# A minibinder against a bacterial cytidylyltransferase

The target was 2-C-methyl-D-erythritol 4-phosphate cytidylyltransferase from a Planctomycetota bacterium, an enzyme of isoprenoid precursor synthesis. Its site combined an exposed strand edge with a helical surface of mixed nonpolar and charged residues.

Target sequence: MTADTAAVLVAAGQGRRMGGMNKALLRLGGRPVLEYSLRTLRESPSIGRILLVMNAFDLERLAAEWQTDPMTLGADEVVAGGEERWLSSRNGCEAAAKSALPYLLVHDAARPLLQAKDLESVLAAARKSGAALAAEPLSDTLKQSCSDTRVQSTVPREGLWRAQTPQVARMQWMLQAFSSWNTATDGLPTDESMMLERIGHPPELVPCQGPNFKITLPRDLLLAEALMRDSAVVDFGS

Starting binder, 77 residues: PERLRIRGPYSLDYRDEETGERRTARFVVIERRDDDRIEISISALYGGELYSVDEAARISNSEVRRAFERLAREVLR

Folding the sequences together gives this model.
Amino acid sequence: MTADTAAVLVAAGQGRRMGGMNKALLRLGGRPVLEYSLRTLRESPSIGRILLVMNAFDLERLAAEWQTDPMTLGADEVVAGGEERWLSSRNGCEAAAKSALPYLLVHDAARPLLQAKDLESVLAAARKSGAALAAEPLSDTLKQSCSDTRVQSTVPREGLWRAQTPQVARMQWMLQAFSSWNTATDGLPTDESMMLERIGHPPELVPCQGPNFKITLPRDLLLAEALMRDSAVVDFGS
Amino acid sequence: PERLRIRGPYSLDYRDEETGERRTARFVVIERRDDDRIEISISALYGGELYSVDEAARISNSEVRRAFERLAREVLR
């Protein structure tokens, strides 16, 4: 099968001016977090081009501290990030459009545990319906607040999902989603699927069989370390 | 969007003047390409911190500072 998908790996962290380490450069099992996502994408026969989105400061740190570079780790090209995640994603997607591949995939570098089988499930769904995203059904009760700390109501969770990445769509749909978005009227988009919804291409939800959480807190990194020590990746809900 | 490429890292082994321990400094050159424009920047990783050329005077080890400044001159012409 000929590769049909260009992948954008978003590794542009928050501004370094405000502090904090880019999660994509944290140590996980002796390697930078982003390496795991790059490997999974590189090893997929469906992926024909990989664009890494990373700011220059973090790229300098990757090169100097880890003595590696994105091309060695599997990227085909590096583009600079923007000030917001959606702008970083847009930069990568615009660069990926040159590949002329029929599908565009966006993935967060801070989701290092994505399994190959789950990647291929999202791709298969996108081929069938035109757009799909990795997602997980909600398991906790949700509360709506009416003030900072007072419950207003319980939100019914039936039909609610946690959105994850990869998020995949036909190339033309993804590019249209970015070009049609107007932050003055629509606000900041949370993800690619939100923009696809607005242009009438709501994506299919695809549950992952393996862990696919985003590393956002120190405990997430500890959990990722623990899961990697198990020779079999834990199946959380099949 | 601005495309980035790495040249390096280039390594310099030096002696820490306070402890006598051998350590390594690393220098990284980044090409930044935006349409027809190419910009080059260089950074030094020294003591766990990154320094730009403008910050070179803050690199306390003279051997590291001079090597960094030399590389910068060669790269930036």

All structures and effects described here were predicted by computation, and none was measured.

At the start, binder Glu2 and Leu4 formed backbone hydrogen bonds with target Ala80 and Val78, while the binder's sheet covered the target helix from Ala56 to Glu65. Each trial mutated the parent, meaning the best design up to that point.

## The rim of the sheet

Trial 1 introduced E2K+R3M+L50V, and this binder was expected to bind less avidly than the parent. Besides the backbone bond from Glu2, binder Arg3 had formed a salt bridge with target Glu77, and binder Leu50 had rested against target Phe57 and Arg61. The variant could not be placed reliably. Lost charge pairing or valine's shorter reach may have mattered, but the mutations were not tested separately.

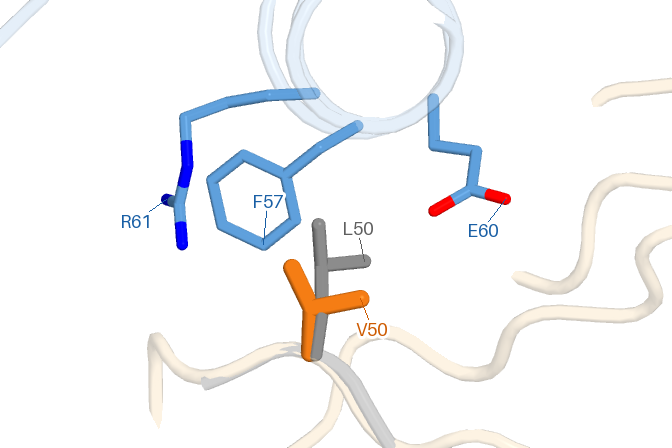
L50V overlaid on the parent's pose, with the old side chain gray, the new one orange, and target Phe57, Glu60 and Arg61 blue. Dashes in these pictures mark polar contacts in a single prediction; the text goes by what most predictions agree on, which may be fewer bonds.

For trial 2, the change was R26L and the computed verdict was destabilizing for binding. Binder Arg26 had lain against target Ala64 and Gln67, hydrogen bonding to the latter. No dependable complex emerged for the variant. Leucine is shorter and has no side-chain donor, which suggested that nonpolar contact alone was insufficient here.

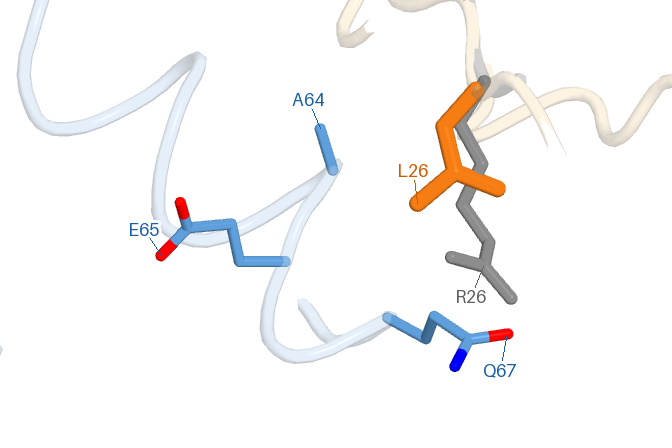
R26L on the parent's pose, beside target Ala64, Glu65 and Gln67.

Swapping in R32I in trial 3 gave a weaker predicted binder. Arg32, on the binder's second strand, had made a salt bridge with target Glu60. Isoleucine could not supply that pairing, although the variant's uncertain placement left it unclear whether this was the cause.

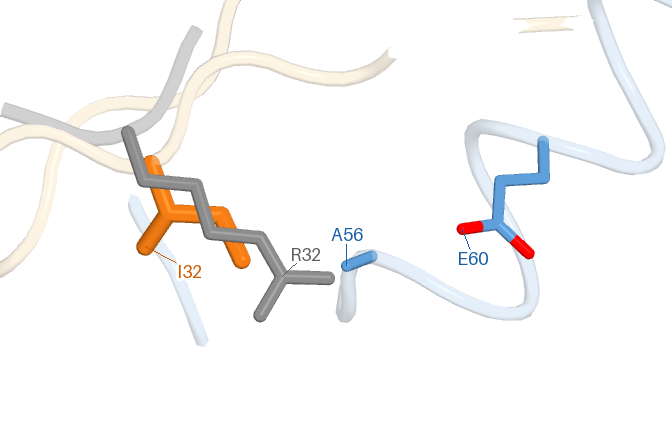
R32I beside target Ala56 and Glu60.

Relative to the parent, P1S+R3Y+E39A in trial 4 seemed to disfavor complex formation in the prediction. Binder Pro1 had touched target Asn91 and binder Arg3 had paired with target Glu77, whereas Glu39 had no consistent partner. The new contacts were unresolved. As in trial 1, removing the Arg3 charge was one plausible cost among several.

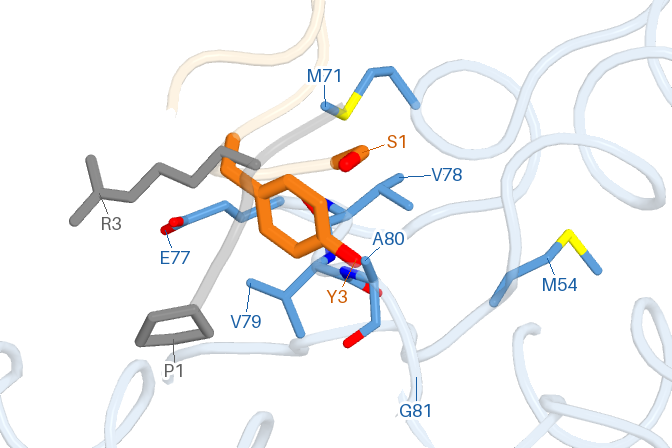
P1S+R3Y on the parent's pose, with target Met54, Met71 and Glu77 through Gly81.

Once R26F+G48D was made in trial 5, the modelled interaction was undermined, and no clear binding geometry remained. Phenylalanine could not reproduce the hydrogen bond from binder Arg26 to target Gln67, echoing trial 2. Gly48, in a binder loop, had only grazed target Arg61. Aspartate offered a complementary charge there, but may also have restricted the loop's shape.

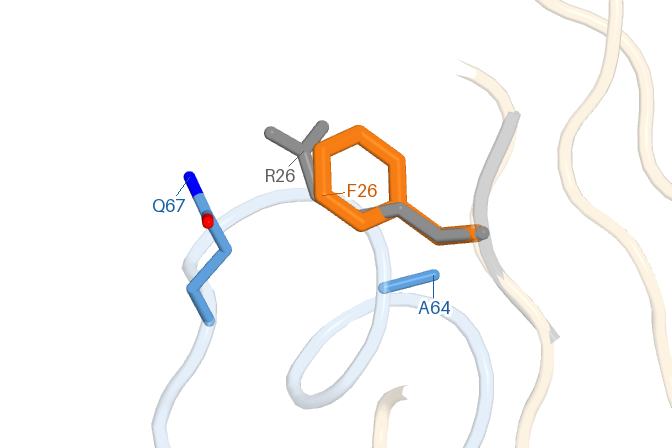
R26F on the parent's pose, beside target Ala64 and Gln67.

## The junction of strand and helix

The binder with L4N+L45F, in trial 6, was predicted to bind less avidly than the parent. Binder Leu4 had nestled among target Ala56, Leu59, Val78 and Ala80, and binder Leu45 had met target Ala64 and Glu65. The variant's position was uncertain, but a polar asparagine would probably suit the nonpolar surroundings of Leu4 poorly.

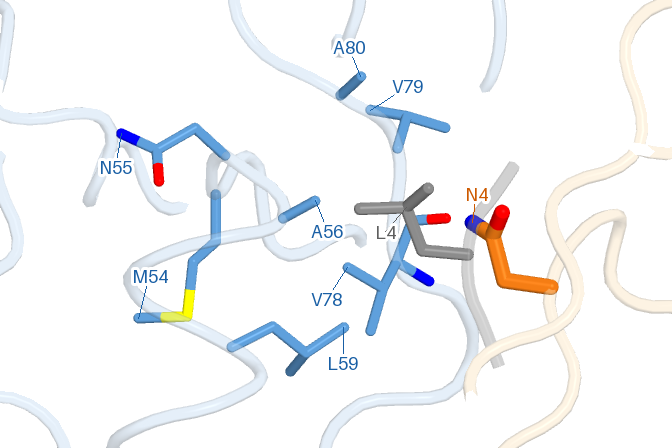
L4N on the parent's pose, among target Met54, Asn55, Ala56, Leu59, Val78, Val79 and Ala80.

Trial 7 combined E2D+L4F+I40V, and the predicted effect on binding was destabilizing. Binder Glu2 had engaged target Ala80 through its backbone, and binder Ile40 had no regular contact. Phenylalanine kept position 4 hydrophobic, so its shape may have been the difficulty, though no trustworthy complex was available to show this. The starting design remained the parent.

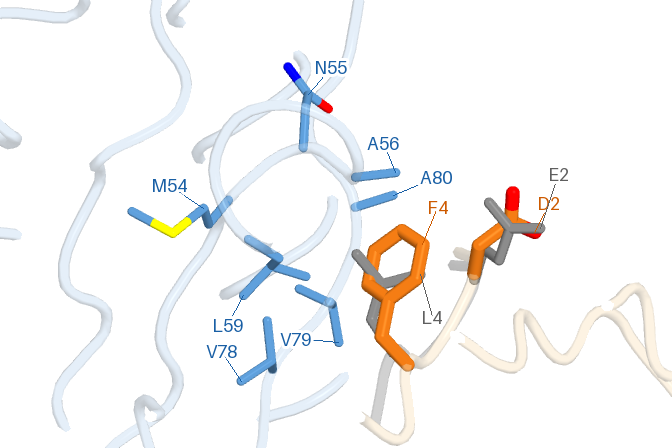
L4F+E2D among target Met54, Asn55, Ala56, Leu59, Val78, Val79 and Ala80.

## The sheet and the target helix

With R23K swapped in for trial 8, the design became a stronger predicted binder, and the mutation was carried forward. Neither arginine nor lysine at this second-strand position consistently touched the target. Elsewhere, binder Pro9 gained a contact with target Ala63. The effect was presumably indirect, since the mutated residue's own contacts did not explain it.

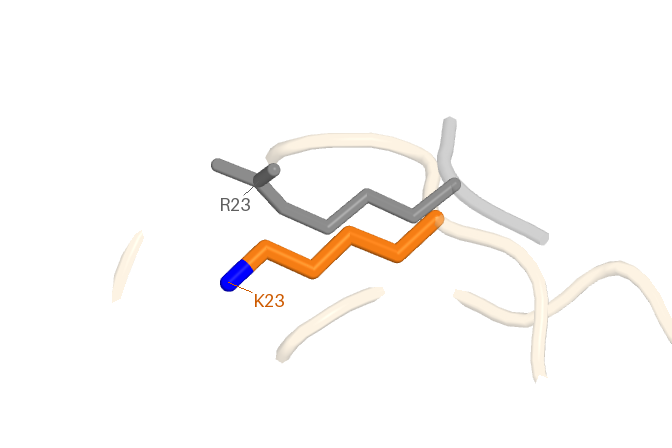
R23K, with no target residue close enough to draw.

Compared with the new parent, L4M+V28A+L50I in trial 9 appeared to disfavor the modelled complex. All three binder positions had supplied packing: Leu4 between strand and helix, Val28 against target Glu60, Ala63 and Ala64, and Leu50 against target Glu60 and Arg61. The variant found no convincing placement. Because every replacement was nonpolar, the result suggested that size and shape mattered as well.

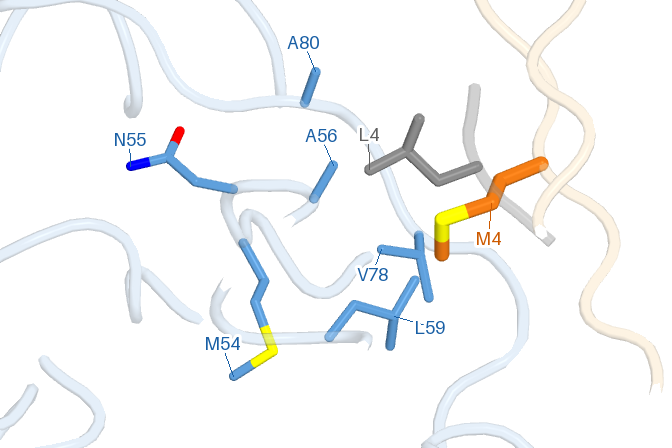
L4M on the parent's pose, among target Met54, Asn55, Ala56, Leu59, Val78 and Ala80.

After V28L+L45F was made in trial 10, the predicted interaction was severely undermined. Binder Val28 and Leu45 had both pressed against target Ala64. Alanine lets a partner approach a helix closely, so enlarging both side chains may have crowded that fit. The variant's geometry was too uncertain to confirm this.

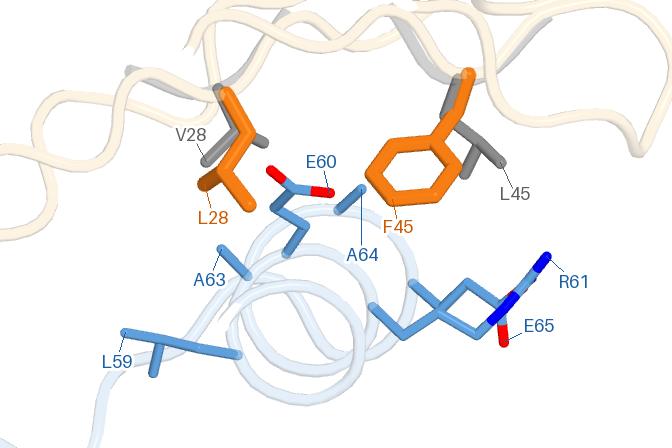
V28L+L45F on the parent's pose, facing target Leu59, Glu60, Arg61, Ala63, Ala64 and Glu65.

In trial 11, the binder with G8A+I30L was expected to bind far more avidly than the parent, and it became the new parent. Binder Ile30 had touched target Leu59 and Glu60. Leu30 kept both contacts and also reached target Ala56, perhaps because leucine branches farther from the backbone. Position 8 had no lasting target contact before or after, but alanine may have steadied the first strand by replacing flexible glycine. Neither mutation could be credited alone, and the gain came despite binder Pro1 and Pro9 losing touch with target Ala95 and Ala63, respectively.

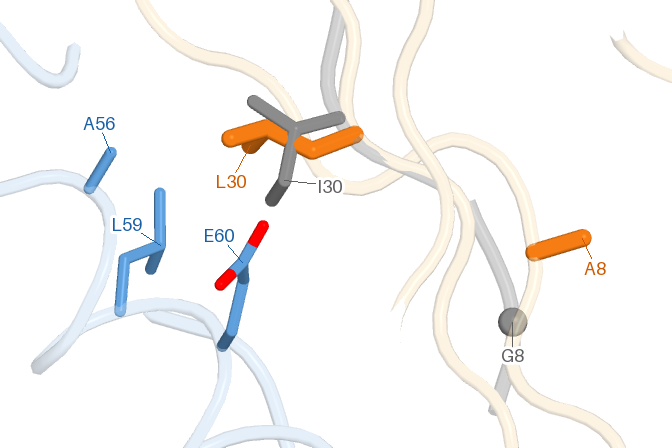
I30L+G8A, with target Ala56, Leu59 and Glu60.

The change in trial 12 was R26Y+L50A, computed to be strongly destabilizing for binding. Binder Arg26 had still been hydrogen bonded to target Gln67, and binder Leu50 had leaned on target Phe57 and Glu60. The variant had no well-defined placement. Tyrosine may have lacked arginine's flexible reach, while alanine offered much less packing surface than leucine.

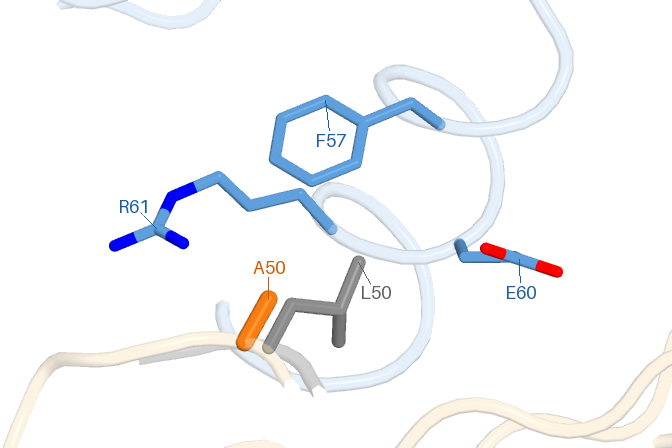
L50A on the parent's pose, beside target Phe57, Glu60 and Arg61.

## The amino terminus and the periphery

Swapping in P1M+E2D+R32N in trial 13 produced a much weaker predicted binder. Binder Pro1 had touched target Val79 and Asn91, whereas Met1 touched Val79, Glu94 and Ala95. Binder Asp2 kept the backbone bond to target Ala80. Binder Arg32 only brushed target Ala56 in this parent, and Asn32 had no regular contact. These modest differences did not explain so large a loss.

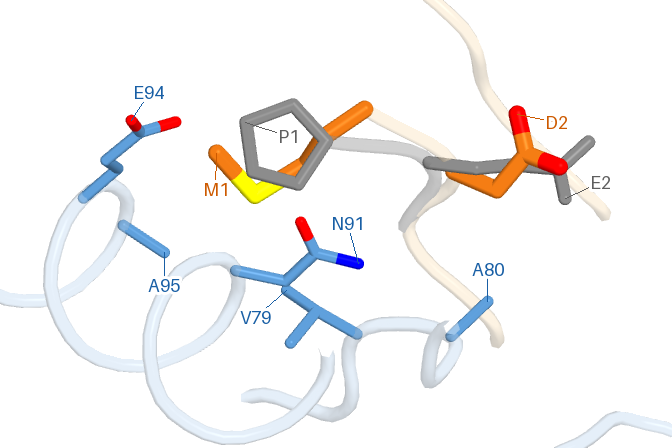
P1M+E2D beside target Val79, Ala80, Asn91, Glu94 and Ala95.

Relative to the parent, R32P in trial 14 was predicted to disfavor complex formation sharply. The variant could not be positioned with confidence, although binder Arg32 had scarcely met target Ala56. Proline lacks a backbone NH and may have disrupted the strand. Designs with isoleucine or asparagine here had also lost ground, so arginine possibly contributed through charge or sheet stability beyond its direct contacts.

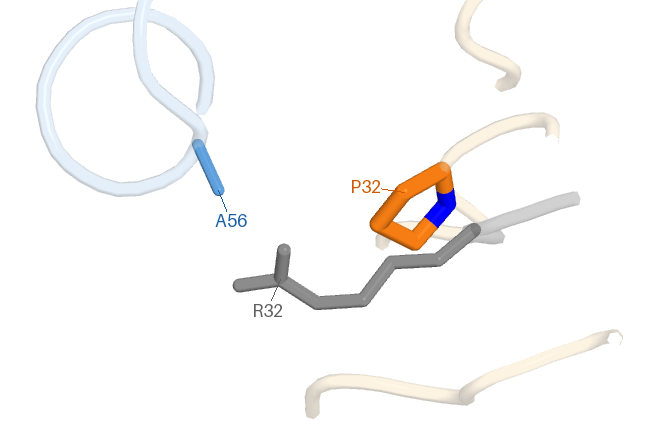
R32P on the parent's pose, near target Ala56.

Once E69L was made in trial 15, the modelled interaction was preserved about as in the parent. This position on the binder's helix had no persistent target contact with either side chain, consistent with its tolerating the loss of charge. The mutation was not kept.

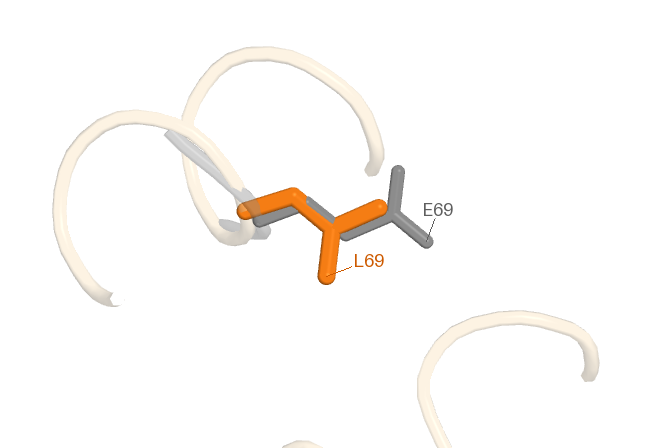
E69L, with no target residue within drawing distance.

The binder with P1M+P9T+A72G, in trial 16, was expected to bind more avidly than the parent, and all three mutations were retained. Binder Met1 kept proline's contacts with target Val79 and Asn91 and added Glu94 and Ala95. Binder Thr9 lightly touched target Ala63, where Pro9 had no lasting contact, and helix position 72 remained uninvolved. Methionine's long, flexible side chain plausibly extended the packing, but it was never tested alone and had also been present in trial 13.

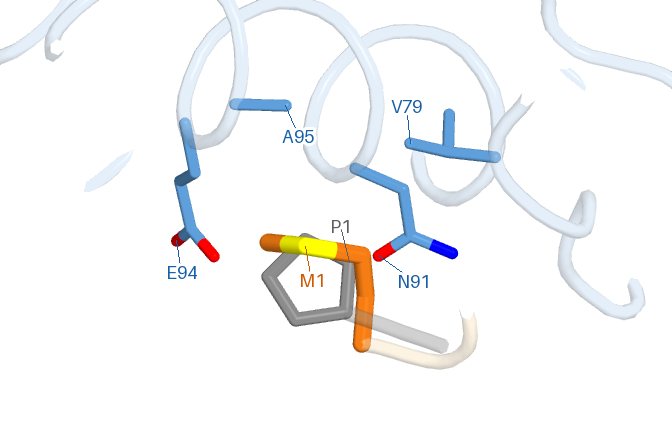
P1M beside target Val79, Asn91, Glu94 and Ala95.

For V53I+L76A in trial 17, the computed verdict was roughly neutral for binding. Neither the binder's loop position 53 nor its helix position 76 engaged the target consistently, before or after mutation. The parent was unchanged.

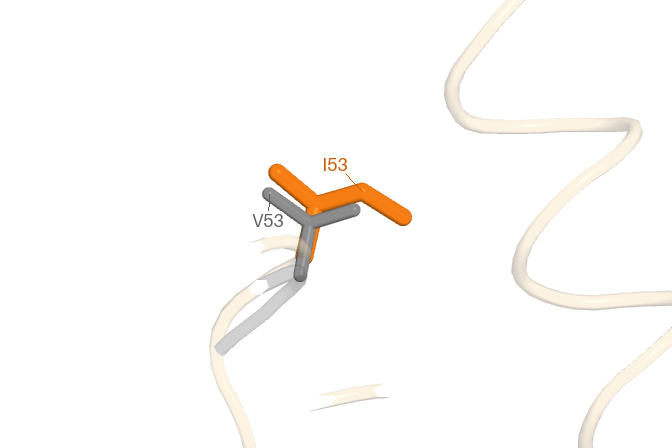
V53I, with no target residue near enough to show.

With Y10E+I59V swapped in for trial 18, the design ended up a far weaker predicted binder, with no reliable bound arrangement. Neither binder Tyr10, on the first strand, nor binder Ile59, in a loop, had regularly touched the target, so the contacts gave no explanation. One or both may have supported the binder's fold.

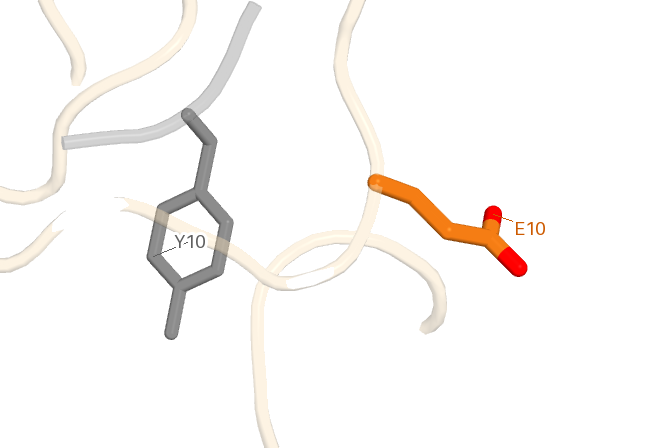
Y10E on the parent's pose, with no target residue close enough to draw.

## The assembled interface

The best design came from trial 16 and carried P1M+G8A+P9T+R23K+I30L+A72G. It was predicted to bind far better than the starting design, through a confidently modelled interface.

Final sequence: MERLRIRATYSLDYRDEETGERKTARFVVLERRDDDRIEISISALYGGELYSVDEAARISNSEVRRAFERLGREVLR

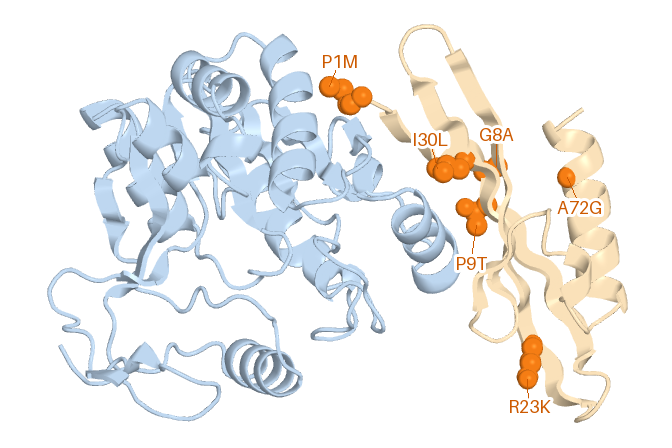
The final complex, with the target pale blue, the binder pale orange and side chains that differ from the start as orange spheres.

The predictions favored a binder that paired its backbone with target Val78 and Ala80 and laid closely fitted aliphatic side chains over the adjoining helix. Binder Leu4 filled the junction, while Ile6, Val28, Leu30, Leu45 and Leu50 covered the helical face. Leucine at position 30 and methionine at position 1 each reached additional target residues, although both were favored only in combination with other mutations. At the rim, the predictions favored long polar side chains, with binder Arg3 opposite target Glu77 and binder Arg26 bonded to target Gln67. The backbone of binder Gly48 added a hydrogen bond to target Arg61.

The clearest changes to avoid were leucine at binder position 26 and isoleucine or proline in place of Arg32, each disfavored on its own. Combined mutations also argued against replacing Leu4, enlarging Val28 and Leu45 together, or shortening or reshaping Leu50. Positions outside the interface needed care too, since changes there ranged from a predicted gain to a large predicted loss.